# Designing a minibinder against SarZ

The target is the bacterial HTH-type transcriptional regulator SarZ.

Target sequence: MEPYEVFHDVLVNLFQEIMDIEEKALITSEFKDISVNDMHILEAIGVKSPRNMSSVAKTLSVTVGTLTIAINSLVKKGYVNRVRSEEDRRVVLISLTEKGEKANTHHMKFHDGMIQALMKDLDEEQQKILVKSLLNLRKFFDSYRDKKE

Starting binder: GPSDKNLSEEEIDEIVDKVLDAFDENDTPEERAKAVLDIFKDFGIEATGLEEFEEDLDFYYDEDPDNGSVYLYFVGNNEDDEPKVVKVRLR

In silico complex, binder last:
């Protein structure tokens, strides 16, 4: 198997396949009314403190407009709280409801399980090489995004 | 052609406060859109599509940290429950 072919497959196919696997896990859960992308939004909101729309949009690399559509749906479905800041009425703060926290925990457990299964098949040296390669890949795409600015 | 959106910081503050008040005072998408369009008319701001919101209409303020541009995003659903966004640049 040629290295070019592996990289091409990763860039074109693998990430979508991971999302498809995540979606199948969602369909078997109690959180069937939200998508994998919705789960990633819940994760970006997190559980530490309420976040403003702009900061969450930046974390997800989407526009505020795009995020707002998804947040409206998640509020209606009972996963997200949304409130205007009393300190600054221009600022809209979002946080997870109890239902949203449960969904986020379920999603994080799925990721943990998948990572553990992946790492189980690798010895220590293979894990080190994989981690180094993934960090290099991430660094490349971070610099590529910066060059587009 | 000269920009119609050369608003001062004070004018942006006034517009945003008025839109916030209009949303507090009005519950329906039609009433909210009408109030916003009246506010925008007073400041020479043109926005298309605000009357197309049928199910709900909310808005969000955003200042782009990279270039300082200021936007209002009007978000909701049209008649067929399809999501819709109208983006209005204030600065």
């Amino acid at each position: 198997m040629e290295p070019y072919e592996v990289f091409h497959d990763v860039l074109v196919n693998l990430f979508q396949e991971i999302m498809d696997i995540e979606e199948k896990a969602l369909i078997t859960s109690e959180f069937k009314d939200i998508s994998v992308n919705d789960m990633h939004i819940l994760e970006a909101i997190g559980v530490k403190s309420p976040r403003n729309m702009s900061s969450v949009a930046k974390t997800l690399s989407v526009t505020v407009g795009t995020l707002t559509i998804a947040i409206n749906s998640l509020v209606k479905k009972g996963y997200v709280n949304r409130v205007r800041s009393e300190e600054d009425r221009r600022v809209v703060l979002i946080s997870l409801t109890e239902k949203g926290e449960k969904a986020n925990t379920h999603h994080m457990k799925f990721h943990d399980g998948m990572i553990q299964a992946l790492m189980k098949d690798l010895d220590e040296e293979q894990q080190k090489i994989l981690v180094k390669s993934l960090l290099n890949l991430r660094k490349f795409f971070d610099s590529y995004r910066d060059k587009k600015e | 052609g000269p920009s119609d959106k050369n608003l001062s910081e004070e004018e942006i503050d006034e517009i945003v406060d008025k839109v916030l008040d209009a949303f507090d005072e009005n519950d329906t998408p039609e009433e909210r859109a009408k109030a916003v369009l009246d506010i925008f008319k007073d400041f020479g701001i043109e926005a298309t599509g605000l009357e197309e919101f049928e199910e709900d209409l909310d808005f969000y303020y955003d200042e782009d940290p990279d270039n300082g541009s200021v936007y209002l995003y009007f978000v909701g659903n049209n008649e067929d429950d399809e999501p819709k966004v109208v983006k209005v640049r204030l600065r």

Every structure and every verdict on binding here comes from computation rather than experimental measurement.

## 1. Asp58→Lys

In a word, the predicted effect of Asp58→Lys is neutral. On the binder's first strand, Asp58 forms a salt bridge with target Arg84. Lysine instead rests against target Arg82, bringing like charges together, and binder Asp56 loses its bridge to target Lys76. Since reversing the charge costs so little, these salt bridges are probably dispensable. The starting design remains the baseline, meaning the best design so far.

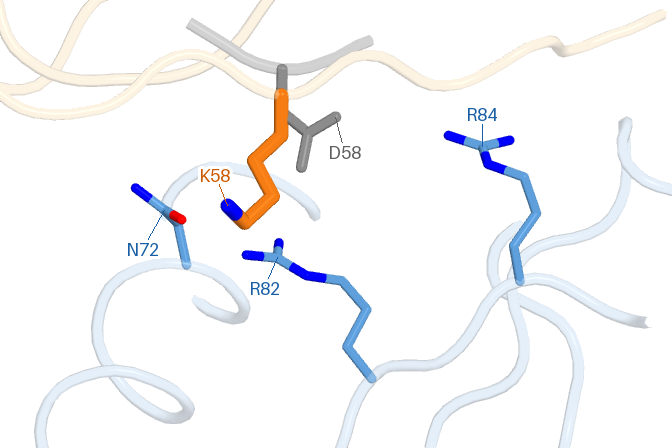
Asp58→Lys near target Asn72, Arg82 and Arg84, with the old side chain gray, the new one orange and target residues blue. Each close-up shows one of several predicted models, with close polar atoms joined by dashes; some don't hold up in repeat predictions, and the text doesn't count them.

## 2. Asp62→His

The model estimates that Asp62→His boosts binding. At this first-strand position, both side chains hydrogen-bond to target Ser54 and lie against target Val64, so the local contacts don't explain the gain. A largely uncharged ring may suit the nonpolar valine better than a carboxylate does. Elsewhere, binder Asn77 gains a hydrogen bond to target Asn72, which could also contribute. His62 joins the baseline.

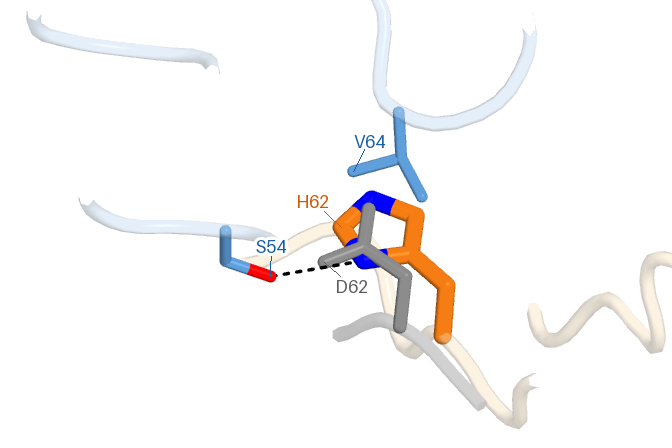
Asp62→His beside target Ser54 and Val64.

## 3. Asp56→Asn

Asp56→Asn is predicted to leave the binder about as potent as the baseline. This first-strand residue only grazes target Asn72 and Lys76, whether it is an acid or an amide. Its charge seems to do little in this background, and the edit is dropped.

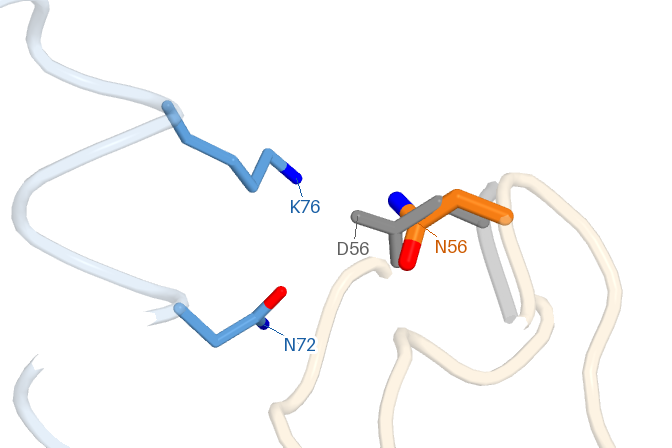
Asp56→Asn near target Asn72 and Lys76.

## 4. Val16→Ser/Phe59→Tyr/Asn77→Pro

As far as predicted binding goes, Val16→Ser/Phe59→Tyr/Asn77→Pro is severely detrimental. In the baseline, Val16 on the first helix touches target Arg90, and binder Phe59 lies against target Arg84 with a backbone hydrogen bond. Asn77, on the binder's second strand, hydrogen-bonds to target Asn72 and Lys76.

The variant cannot be placed reliably on the target. Proline may disrupt the strand, and serine offers less nonpolar surface than valine, but no single edit can be blamed. The baseline stands.

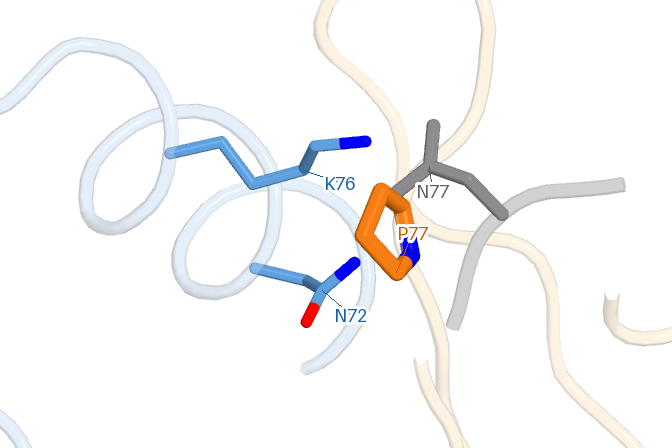
Asn77→Pro near target Asn72 and Lys76, with the variant laid onto the earlier design's pose.

## 5. Leu20→Glu/Phe59→Trp/Asn77→Gly

In the model, Leu20→Glu/Phe59→Trp/Asn77→Gly appears to impair binding. Leu20, on the binder's first helix, nestles against target Arg84 and Arg89. Glutamate forms a salt bridge with Arg89 but gives up Arg84. Binder Trp59 preserves the phenylalanine's contacts, while Gly77 loses the hydrogen bonds to target Asn72 and Lys76.

Other contacts shift too. Binder Glu9 and Asp17 gain bridges to target Arg90 and Arg89, respectively, while binder Val16 and Asp24 lose their hold on that loop. The new charge pairs apparently fail to repay the losses, and none of the edits is kept.

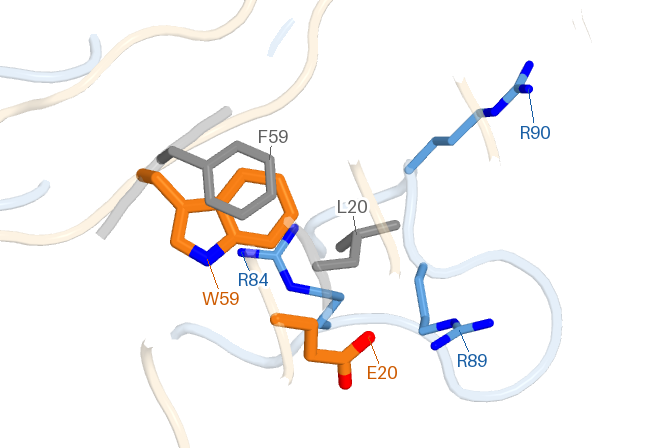
Leu20→Glu/Phe59→Trp with target Arg84, Arg89 and Arg90.

## 6. Asp13→Glu/Asp17→Asn/Asp24→Glu

The Asp13→Glu/Asp17→Asn/Asp24→Glu variant is predicted to associate with SarZ far less readily than the baseline. Along the binder's first helix, Asp13 pairs with target Arg90, Asp24 pairs with target Arg89, and Asp17 brushes both arginines.

No trustworthy arrangement of the complex emerges afterward, so the cause is uncertain. Lengthening two acids and neutralizing a third looks conservative, but it may spoil the fit to the arginine loop. The baseline is unchanged.

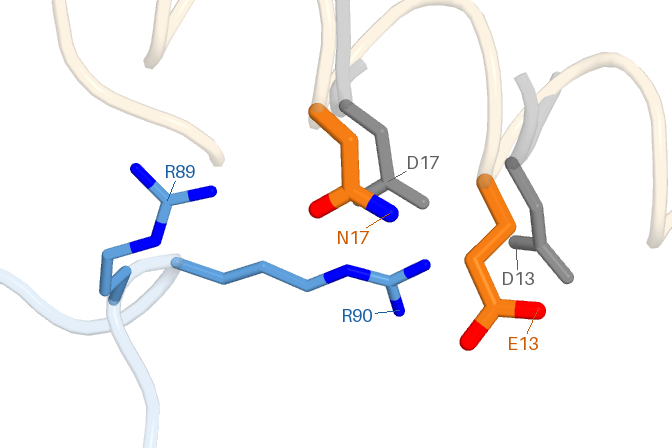
Asp13→Glu/Asp17→Asn near target Arg89 and Arg90.

## 7. Asp17→Val/Asp21→Ser/His62→Arg

If I had to sum up the prediction for Asp17→Val/Asp21→Ser/His62→Arg, it'd be much worse. The helix edits remove the binder's Asp21, which bridges to target Arg89, and its lightly engaged Asp17. The strand edit replaces the histidine that meets target Ser54 and Val64.

The model finds no convincing binding mode. A shift toward positive charge plausibly suits this arginine-rich surface poorly, though the edits' effects can't be separated. All are discarded.

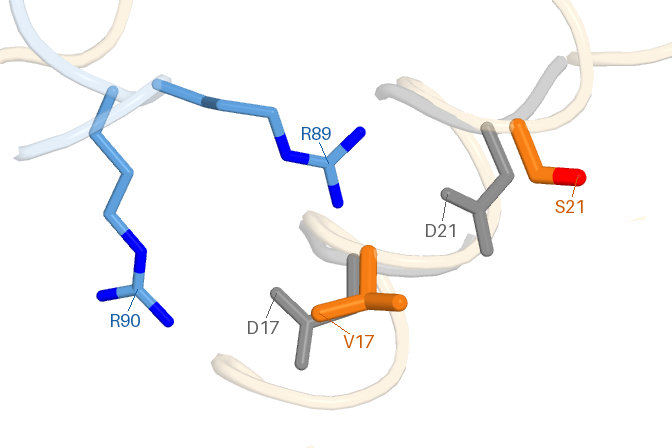
Asp17→Val/Asp21→Ser near target Arg89 and Arg90, with the variant laid onto the earlier design's pose.

## 8. Ser3→Glu/Asp58→Phe/Asn77→Trp

By the model's estimate, Ser3→Glu/Asp58→Phe/Asn77→Trp strengthens binding. Binder position 58 trades its salt bridge with target Arg84 for packing against target Arg82 and Val92. Binder position 77 exchanges hydrogen bonds for a broad ring lying across target Asn72, Ser73 and Lys76. Position 3, in a binder loop, makes no lasting contact either way.

Arginine and lysine have long hydrocarbon stems that aromatic rings can cover, so added packing is a likely explanation, although neither ring is tested alone. All three edits enter the baseline.

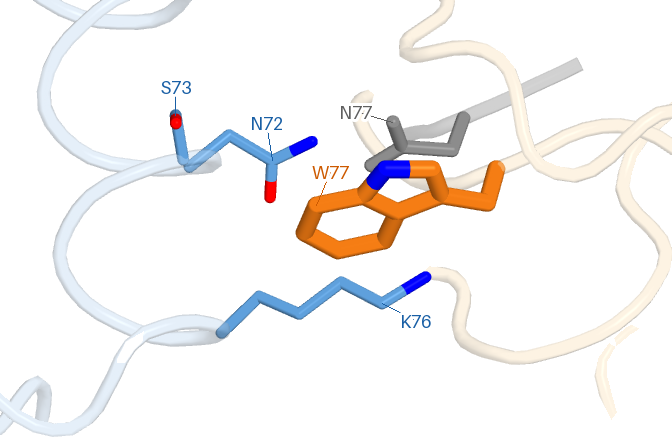
Asn77→Trp beside target Asn72, Ser73 and Lys76.

## 9. Asp81→Gly/Pro83→Asn/Val85→Leu

Asp81→Gly/Pro83→Asn/Val85→Leu is expected to render the binder more potent than the baseline. All three sit on the binder's third strand. Where Pro83 has no persistent contact, Asn83 fits against target Ile69 and Asn72, hydrogen-bonding to Asn72 and to the backbone of Ile69. Binder Leu85 keeps the valine's contact with target Ile69 and also reaches target Gly65, while binder Gly81 forfeits a salt bridge to target Lys76.

Nearby, binder Val75 gains contact with target Thr68, while binder Gly76 and Trp77 let go of target Asn72. A closer fit along this target helix seems to outweigh the losses. The edits are carried forward together.

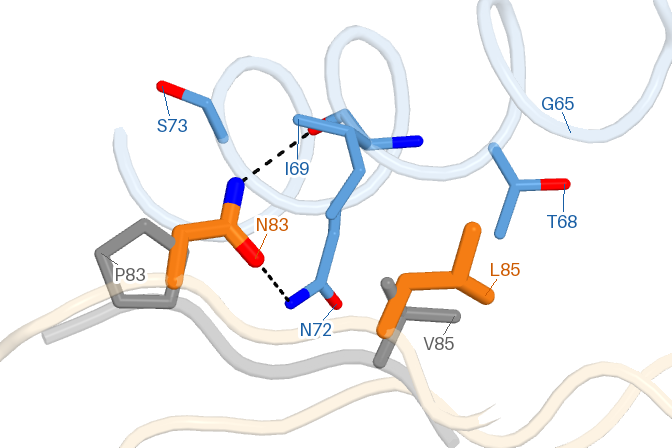
Pro83→Asn/Val85→Leu with target Gly65, Thr68, Ile69, Asn72 and Ser73.

## 10. Glu9→Gln/Pro29→Ala/Asp80→Asn

Where computed binding is concerned, Glu9→Gln/Pro29→Ala/Asp80→Asn is neutral. These positions lie in the binder's first helix, second helix and a loop, respectively. None holds a stable contact with SarZ before or after, which probably explains the result. The baseline stays.

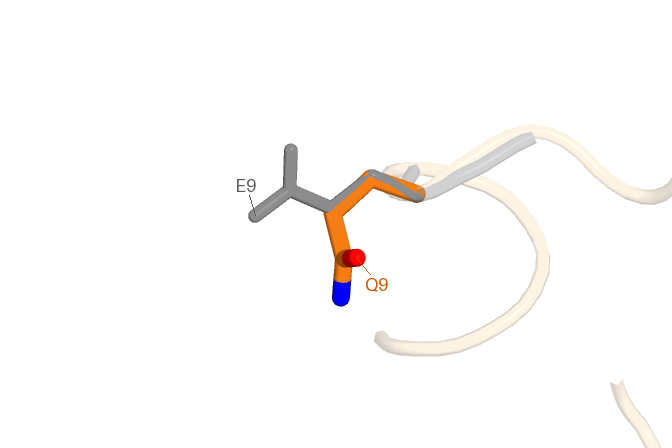
Glu9→Gln, with no target residue close enough to draw.

## 11. Glu51→Asp

Glu51→Asp appears to have no real effect on predicted binding. The edit shortens an acidic side chain in a binder loop, and neither version engages the target consistently. It is not retained.

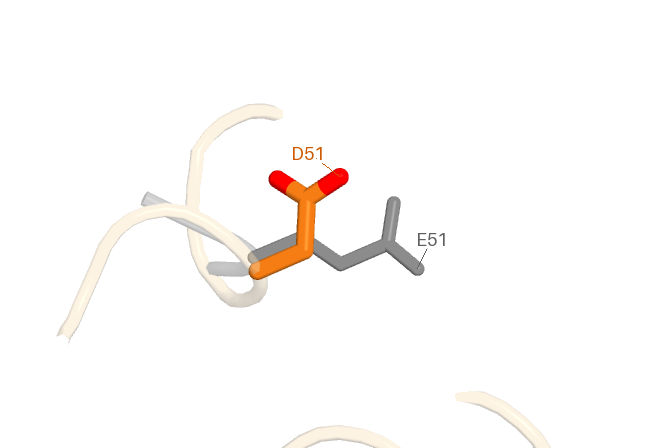
Glu51→Asp, with no target residue within drawing range.

## 12. Pro2→Asn/Glu54→Lys/Lys87→Glu

The Pro2→Asn/Glu54→Lys/Lys87→Glu variant is modelled as associating about as readily as the baseline. It alters a binder loop and reverses charges on the first and third strands, all without lasting target contact in either form. Opposing charge swaps seem tolerable where the side chains have no partner on SarZ. The baseline holds.

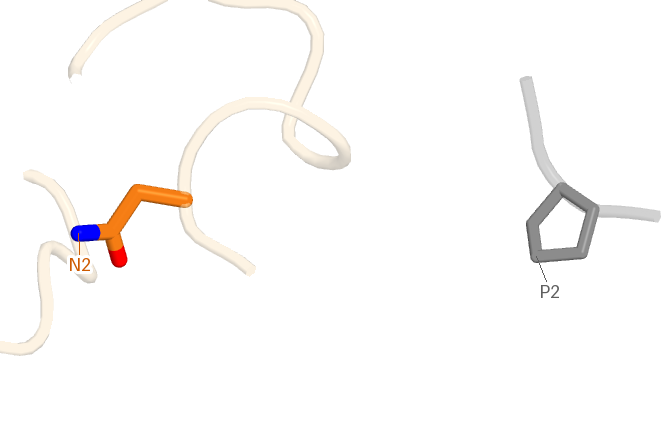
Pro2→Asn, with the old binder laid onto the new pose and no target residue near enough to draw.

## 13. Phe59→Asn/His62→Met/Asn83→Asp

My one-word summary of the prediction for Phe59→Asn/His62→Met/Asn83→Asp is worse. Binder Asn59 keeps the backbone hydrogen bond to target Arg84 but replaces ring packing with further hydrogen bonding. Binder Met62 touches target Met53 and Val64 but loses the bond to target Ser54.

Binder Asp83 still touches target Ile69, yet its hydrogen bonds are gone, plausibly because a carboxylate cannot donate them as an amide can. Any of these losses could matter, and a new bridge from binder Asp17 to target Arg89 doesn't rescue the variant. It is set aside.

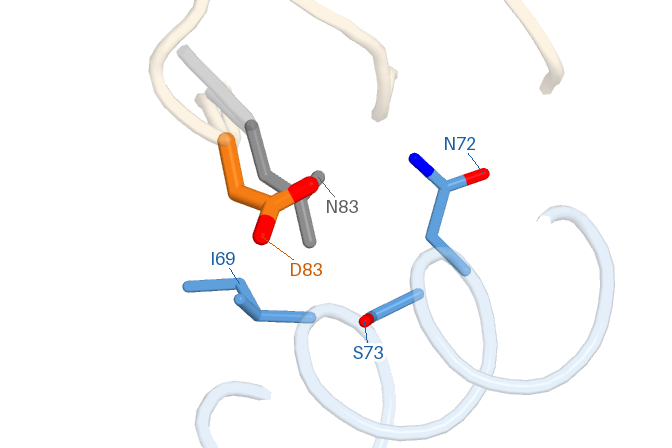
Asn83→Asp near target Ile69, Asn72 and Ser73.

## 14. Asn67→Thr

The model estimates that Asn67→Thr leaves binding essentially unchanged. One small polar residue replaces another in a binder loop, and neither settles against the target. The baseline keeps its asparagine.

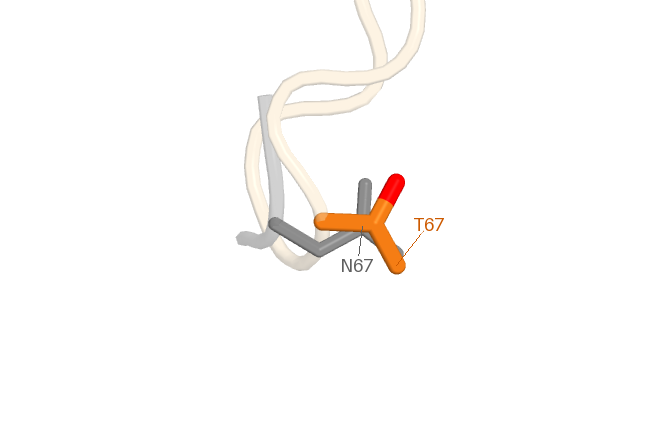
Asn67→Thr, with no target residue close enough to show.

## 15. Phe58→Asp/Trp77→Thr/Leu85→Val

Phe58→Asp/Trp77→Thr/Leu85→Val is predicted to make the binder less potent than the baseline. Binder Asp58 forms salt bridges with target Arg82 and Arg84 in place of ring packing against target Arg82 and Val92. Binder Thr77 hydrogen-bonds to target Lys76 but no longer covers target Ser73, and binder Val85 retains target Ile69 while losing target Gly65.

Each side chain shrinks, and the new polar contacts apparently don't compensate. Like variant 8, this suggests that coverage matters across these positions as a group. The larger residues stay.

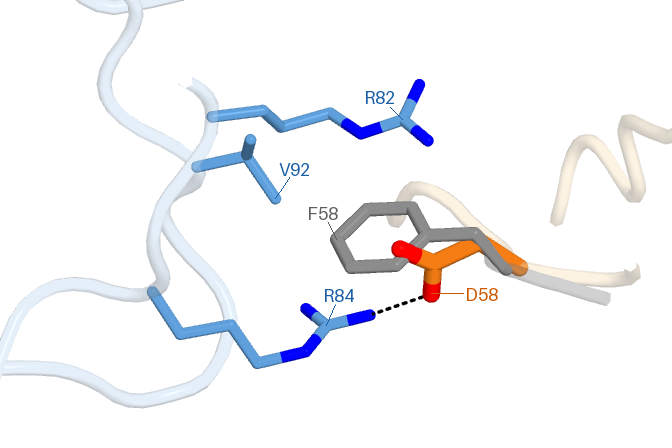
Phe58→Asp with target Arg82, Arg84 and Val92.

## 16. Leu20→Glu/Tyr61→Ile/Tyr73→Lys

For modelled binding, Leu20→Glu/Tyr61→Ile/Tyr73→Lys is strongly detrimental. In the baseline, binder Leu20 meets target Arg84 and Arg89, and binder Tyr61 leans on target Arg90. Tyr73, on the binder's second strand, covers target Val64 and Gly65.

The variant's placement is too uncertain to read new contacts. Losing both rings and putting charges at packing sites could each hurt. Leu20→Glu also appears in variant 5, which makes it a suspect, but it is never isolated. Nothing is carried forward.

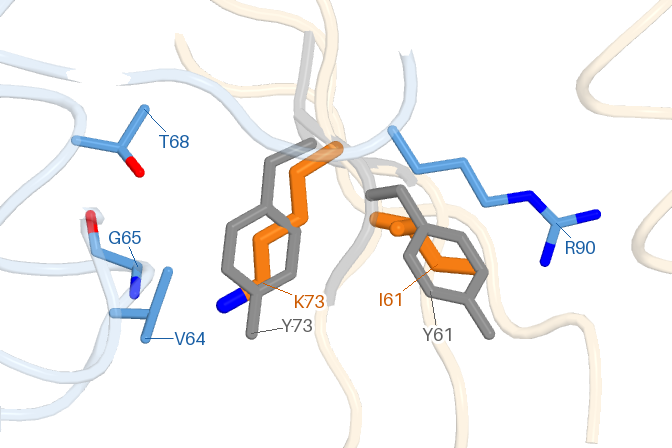
Tyr61→Ile/Tyr73→Lys near target Val64, Gly65, Thr68 and Arg90, with the variant laid onto the earlier design's pose.

## 17. Asp13→Glu/Asn83→Leu/Lys84→Ala

Asp13→Glu/Asn83→Leu/Lys84→Ala appears to weaken predicted binding. Binder Glu13 loses the aspartate's salt bridge to target Arg90 despite having the same charge. Binder Leu83 still sits against target Ile69 and Asn72, but its side chain cannot hydrogen-bond to them. On the same strand, binder Ala84 gives up only a glancing touch with target Ile69.

Binder Trp77 regains contact with target Asn72, but the lost polar interactions probably count for more, in line with variants 6 and 13. The baseline is retained.

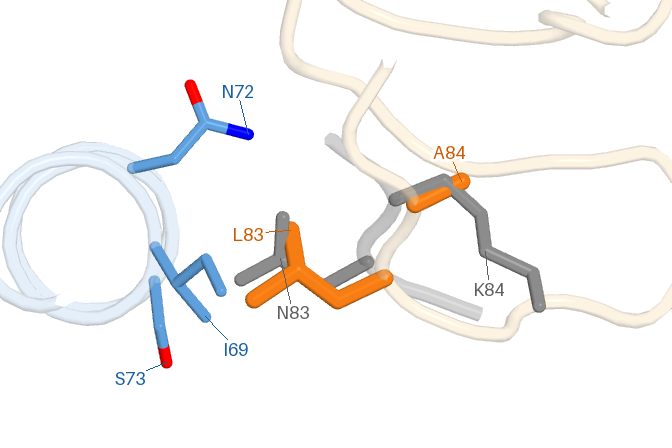
Asn83→Leu/Lys84→Ala near target Ile69, Asn72 and Ser73.

## The final design and what SarZ wants from a binder

The best design is variant 9, which carries Ser3→Glu/Asp58→Phe/Asp62→His/Asn77→Trp/Asp81→Gly/Pro83→Asn/Val85→Leu. It is predicted to bind far better than the start, and its interface is modelled with confidence.

Final binder: GPEDKNLSEEEIDEIVDKVLDAFDENDTPEERAKAVLDIFKDFGIEATGLEEFEEDLFFYYHEDPDNGSVYLYFVGWNEDGENKLVKVRLR

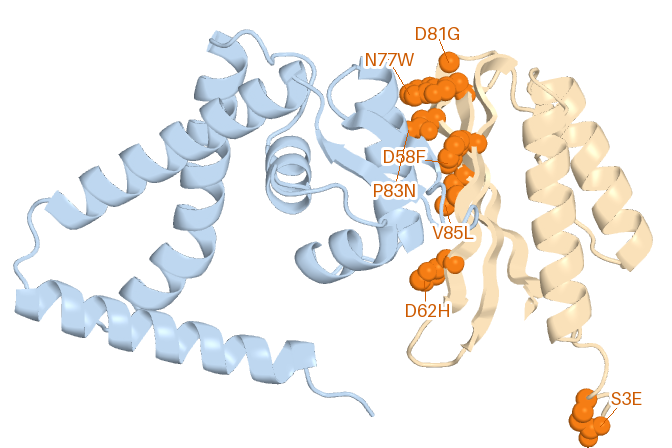
The whole final complex, with the target pale blue, the binder pale orange and side chains that differ from the start as orange spheres.

On the binder's first helix, the predictions favor aspartates at 13, 21 and 24 facing target Arg89 and Arg90, supported by nonpolar binder Val16 and Leu20.

On the first strand, they favor an aromatic run of Phe58, Phe59, Tyr60 and Tyr61, which together cover target Arg82, Arg84, Arg90 and Val92. Binder Tyr60 also reaches target Met53 and Thr68, though it is never varied. Binder His62 combines a hydrogen bond to target Ser54 with packing against target Val64, and it is the only gain traced to a single edit.

Against the target helix spanning Val64 to Lys76, the predictions favor aromatic or aliphatic side chains on the binder (Tyr73, Val75, Trp77 and Leu85) around a hydrogen-bonding amide, Asn83. Binder Glu55 and Asp66 add untested salt bridges to target Lys76 and Lys148, respectively.

The warnings all come from combined edits. The predictions argue against trading broad packing for charge pairs, lengthening or removing the helix's salt-bridging aspartates, putting proline or glycine at binder position 77, and giving up the amide at binder position 83. Edits confined to positions without target contact bring no predicted gain.